Designing a minibinder against an Ignisphaera PLD domain protein

The target was a PLD phosphodiesterase domain-containing protein from Ignisphaera, possibly just one domain of it. Its binding site spanned several strands and the neighbouring loops and helices.

Target sequence: MPKLVIGFRAGREVVELMNKASKRVWVCTPYIGQRYIEFLALNKRRGLDVRVLIRKCIENRVVIEKARTLGLELRLLENLHAKIYIIDNQCIVGSLNLTESGIEYNIELMLVIDKESDSELFDSLEKAFQLLWTISQPIS

Starting binder, 82 residues: MDDDDRDFLRRLIRAAGRAIESIRSIRAFARAGLKQLRERNPGDPEAQKRIRAREEALDDLLPAEKALERARRDLEEILRSS

All structures and outcomes were computed rather than measured, with each effect judged by how a structure prediction model scored the interface. Each candidate was made from, and compared with, the best design so far, called the parent sequence. The starting binder could not be placed reliably on the target.

1. Ser22 to Phe in the binder's first helix, with Ala67 to Arg in its second, gave a poorer predicted binder. Both mutations added bulk, but neither parent nor candidate had a trustworthy placement, so contacts could not explain the result.

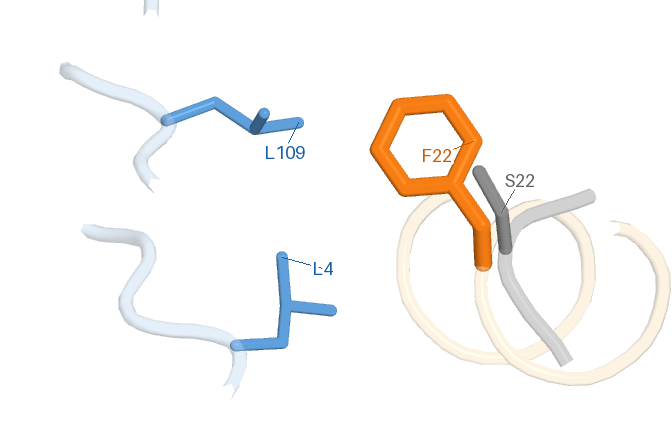
Ser22 to Phe near target Leu4 and Leu109, with the old binder laid onto the new pose (old side chain gray, new one orange, target residues blue). Each close-up shows one of several predicted models, with close polar atoms joined by dashes; only those that persist from model to model count as bonds in the text.

2. Ala16 to Glu and Ile23 to Pro, both in the first helix, were expected to hurt. The binding position remained uncertain. Proline lacks the backbone hydrogen that a helix uses for bonding and may have disrupted the fold, though its effect was not isolated.

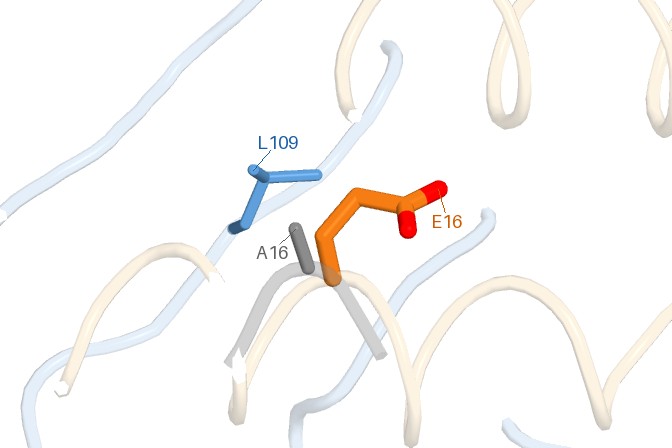
Ala16 to Glu, with target Leu109.

3. Ala16 to Ile, Ser22 to Tyr and Ala30 to Ile in the first helix, plus Asp60 to Gln in the second, were predicted to weaken binding. Again there was no dependable interface to interpret, and the starting design remained the parent sequence.

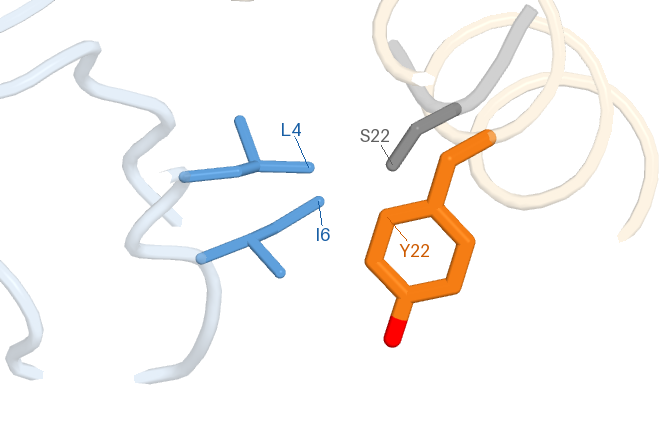
Ser22 to Tyr near target Leu4 and Ile6, with the old binder laid onto the new pose.

4. Phe8 to Tyr, early in the first helix, was predicted to strengthen binding and was kept. The binder now had a credible placement, with its Tyr8 against target Phe8 and Ile107. Tyrosine adds a hydroxyl to the ring, which may suit a partly exposed position, although no hydrogen bond to the target appeared to explain the gain.

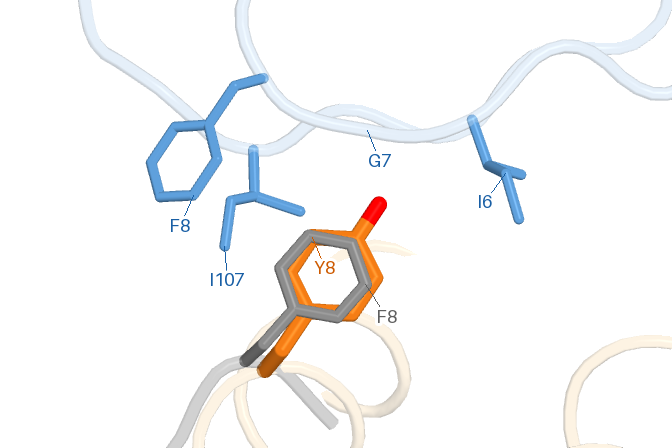
Phe8 to Tyr, with target Ile6, Gly7, Phe8 and Ile107.

5. Ile26 to Val and Phe29 to Tyr in the first helix, with Ala57 to Met and Leu68 to Phe in the second, made a better predicted binder. Val26 kept target Ile84 but lost Ala82. Tyr29 retained target Leu132, exchanged Asn79 and Leu80 for Leu77 and Ile135, and hydrogen-bonded to the Glu78 backbone. Met57 reached target Lys127 and Ala128, where alanine had made no lasting contact. Leu68 had met only target Leu111, whereas Phe68 also covered Val93, Gly94, Leu109 and Met110. Broader hydrophobic burial and the hydrogen bond plausibly contributed, but no single mutation could be credited. All four were carried forward.

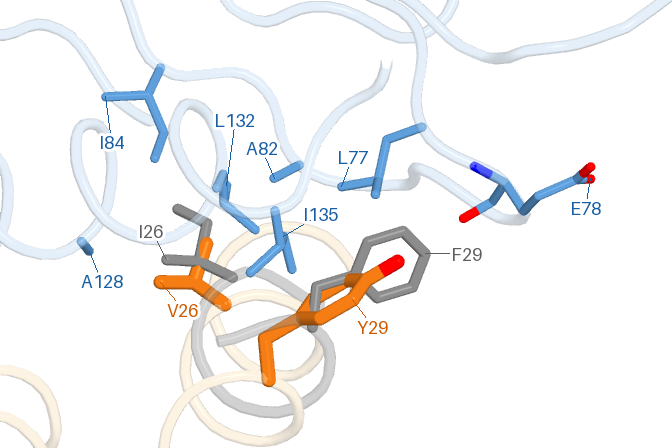
Phe29 to Tyr and Ile26 to Val, with target Leu77, Glu78, Ile84, Leu132 and Ile135.

6. Gly33 to Ala in the first helix was expected to reduce affinity and was dropped. Glycine had no steady partner, while alanine touched target Leu131 and Ile135. Other contacts formed too, but binder Tyr29 lost target Ile135, Met57 lost Ala128, and Leu12 lost Leu109. The added methyl group may have displaced more useful packing.

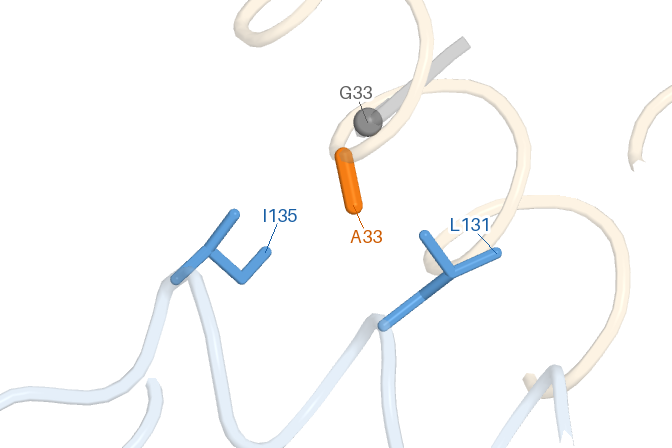
Gly33 to Ala near target Leu131 and Ile135, with the old binder laid onto the new pose.

7. Phe68 to Tyr produced a far poorer predicted binder. Phenylalanine had covered the patch around target Val93, Leu109 and Leu111, but this candidate could no longer be positioned with confidence. A likely reason was the cost of burying a hydroxyl among nonpolar side chains. Phe68 stayed.

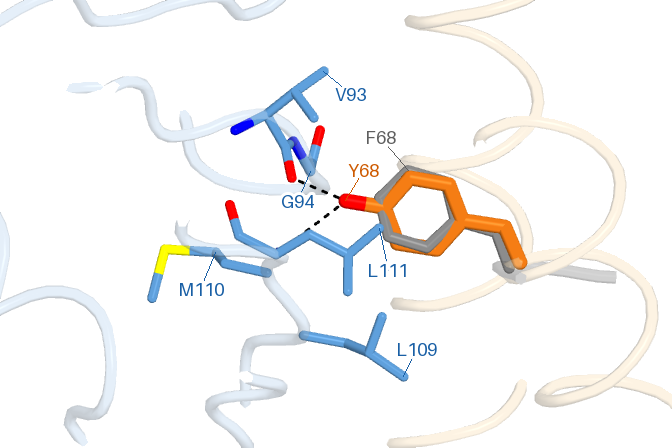
Phe68 to Tyr, with target Val93, Gly94, Leu109, Met110 and Leu111.

8. Arg18 to Glu and Glu21 to Ser in the first helix, with Asp44 to Ser in the loop, were expected to enhance affinity and entered the parent sequence. Arg18 had formed a salt bridge with target Glu108 and a hydrogen bond to the Ile107 backbone. Glu18 instead paired with target Lys83, still touching Ser95. Ser21 gave up contact with target His81, and position 44 had no steady partner in either form. Either charge at position 18 thus found a counterpart, and the source of the gain remained unresolved.

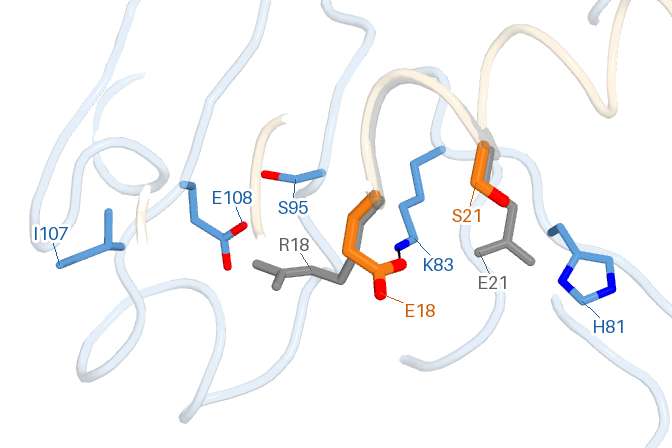
Arg18 to Glu and Glu21 to Ser, with target His81, Lys83, Ser95, Ile107 and Glu108.

9. Asp60 to Val in the second helix was predicted to weaken binding greatly and was rejected. Aspartate had sat near the like charge of target Glu120, but had also hydrogen-bonded to Ser124. With valine, the placement became uncertain. Losing that bond probably outweighed any relief from repulsion.

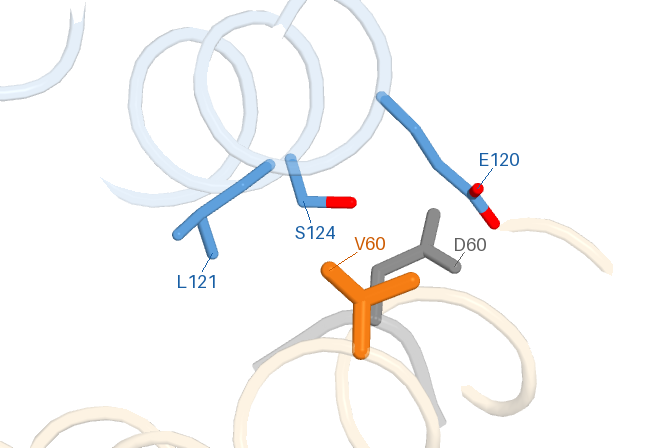
Asp60 to Val, with target Glu120, Leu121 and Ser124.

10. The candidate carrying Ile23 to Thr and Val26 to Ala was far inferior by the score. In the parent's first helix, Ile23 had grazed target Val93 and Leu125, and Val26 had rested on Ile84. No reliable complex remained, perhaps because both mutations removed hydrophobic surface. Neither was kept.

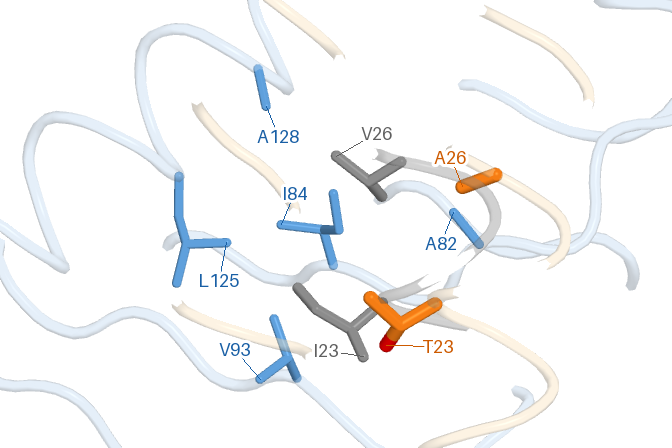
Val26 to Ala and Ile23 to Thr, with target Ala82, Ile84, Val93 and Leu125.

11. Leu12 to Tyr in the first helix was expected to hurt and was discarded. Leucine had fitted against target Ile6, Ile107 and Leu109, and tyrosine traded Leu109 for Gly7. Binder Ala15 gained contact with target Ile107, and Ser22 a hydrogen bond to the target's Gly94 backbone, but these apparently did not make up for leucine's fit.

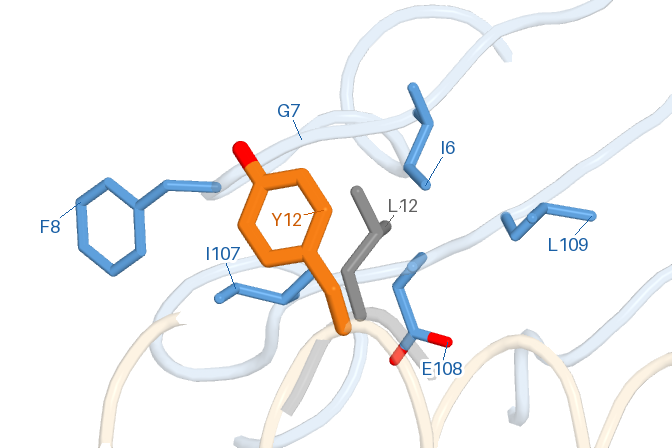
Leu12 to Tyr, with target Ile6, Gly7, Ile107 and Leu109.

12. Leu61 to Trp with Phe68 to Tyr, both in the second helix, was expected to reduce affinity sharply, leaving the parent sequence unchanged. Leu61 had lain against target Ser124 and Leu125, and Phe68 against the strand patch. The candidate had no convincing placement. Since Tyr68 alone had done similar damage in candidate 7, little could be concluded about tryptophan.

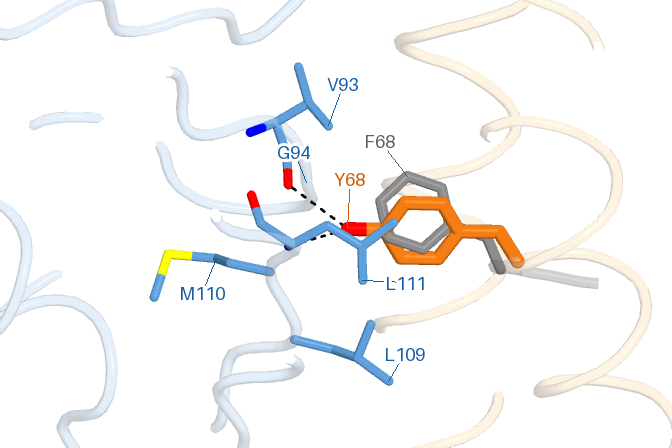
Phe68 to Tyr, with target Val93, Gly94, Leu109, Met110 and Leu111.

13. Asp5 to Glu and Tyr8 to Phe in the first helix gave a much poorer predicted binder and were not retained. Neither residue at position 5 engaged the target steadily, and both rings at position 8 touched target Ile107, so contacts did not explain the loss. Taken with candidate 4, the result suggested that the hydroxyl mattered.

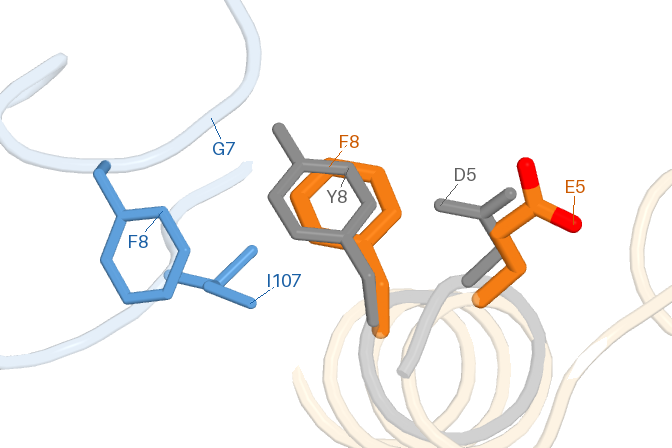
Tyr8 to Phe and Asp5 to Glu, with target Gly7, Phe8 and Ile107.

14. Arg11 to Phe and Ser22 to Trp in the first helix, with Ala64 to Met in the second, were predicted to weaken binding severely and were dropped. Arg11 had contacted target Ile107, Ser22 had hydrogen-bonded to the target's Lys83 backbone, and Ala64 had touched target Leu121. The new placement was unreliable. Tryptophan may have been too large for a position so near the target backbone, though any of the three could have contributed.

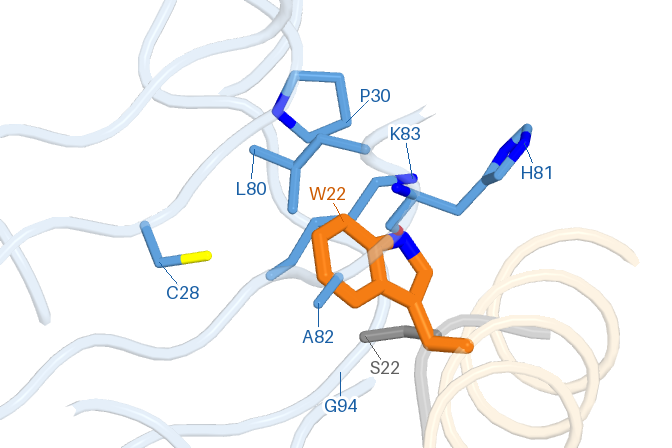
Ser22 to Trp near target His81, Ala82, Lys83 and Gly94, with the candidate laid onto the parent's pose.

15. Ala64 to Ile was expected to help and was adopted. Alanine had reached only target Leu121, while isoleucine also met Val93 and Leu125. Elsewhere, binder Ser22 gained target Ala82 and Phe68 lost Met110. The larger branched side chain probably filled hydrophobic space between the target's strand and helix.

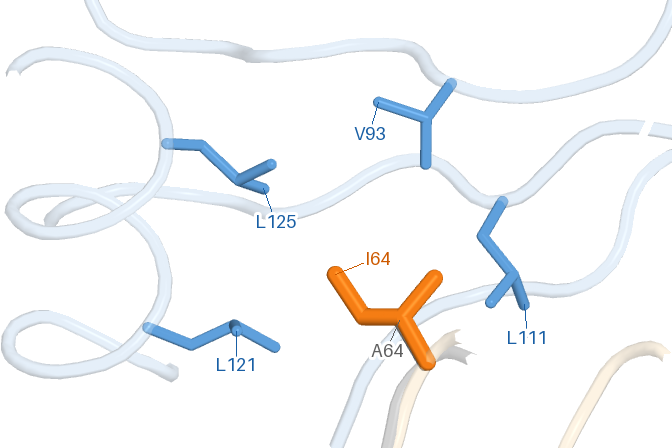
Ala64 to Ile, with target Val93, Leu111, Leu121 and Leu125.

16. With Ala30 to Ile in the first helix and Glu56 to Gln in the second, the candidate was superior by the score, and both were kept. Ile30 brushed target Ala128 in addition to Leu131, and position 56 only skimmed Ser124 before and after. Binder Val26 gained target Ala82 and Met57 gained Ser124, so the benefit may have been indirect. Ile30 had also appeared in candidate 3, a reminder that a combination's result need not apply to each member.

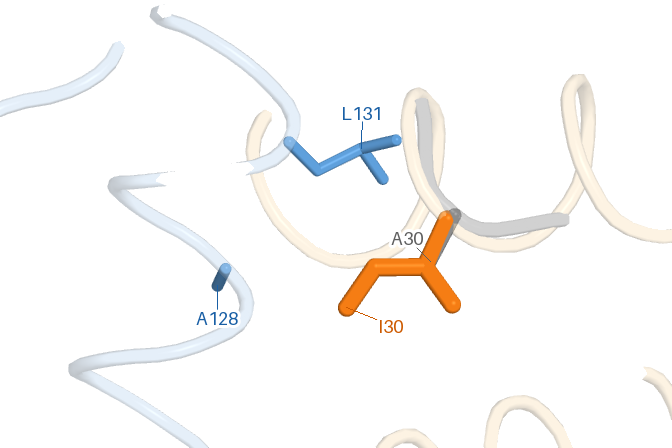
Ala30 to Ile, with target Ala128 and Leu131.

Candidate 16 was the best overall, a far better predicted binder than the start, with a confidently modelled interface.

Final sequence: MDDDDRDYLRRLIRAAGEAISSIRSVRAYIRAGLKQLRERNPGSPEAQKRIRAREQMLDDLLPIEKAFERARRDLEEILRSS

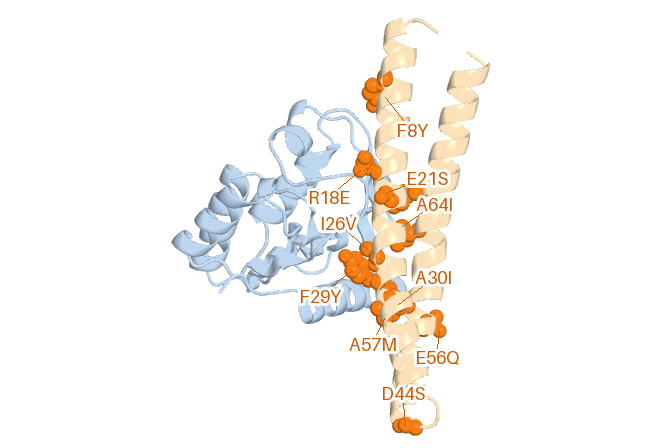
The final complex, with the target pale blue, the binder pale orange and side chains that differ from the start as orange spheres.

The predictions favored a largely hydrophobic face built from both binder helices. On the second, Phe68 and Ile64 covered the region around target Val93, while Leu61 and Met57 lay along the target helix bearing Leu125 and Ala128. On the first, aliphatic Leu12 and Val26 met target Leu109 and Ile84, respectively. Tyrosine suited position 8, beside target Ile107, and at position 29 it combined ring packing with a backbone hydrogen bond.

The favored polar contacts were Glu18 with target Lys83, a small Ser22 with that residue's backbone, and Asp60 with target Ser124. The predictions argued against tyrosine at binder positions 12 and 68, alanine in place of Gly33, and valine at 60. Less certainly, because these mutations came in combinations, they also disfavored aromatic residues at 22 and the loss of hydrophobic bulk at 23 and 26 together.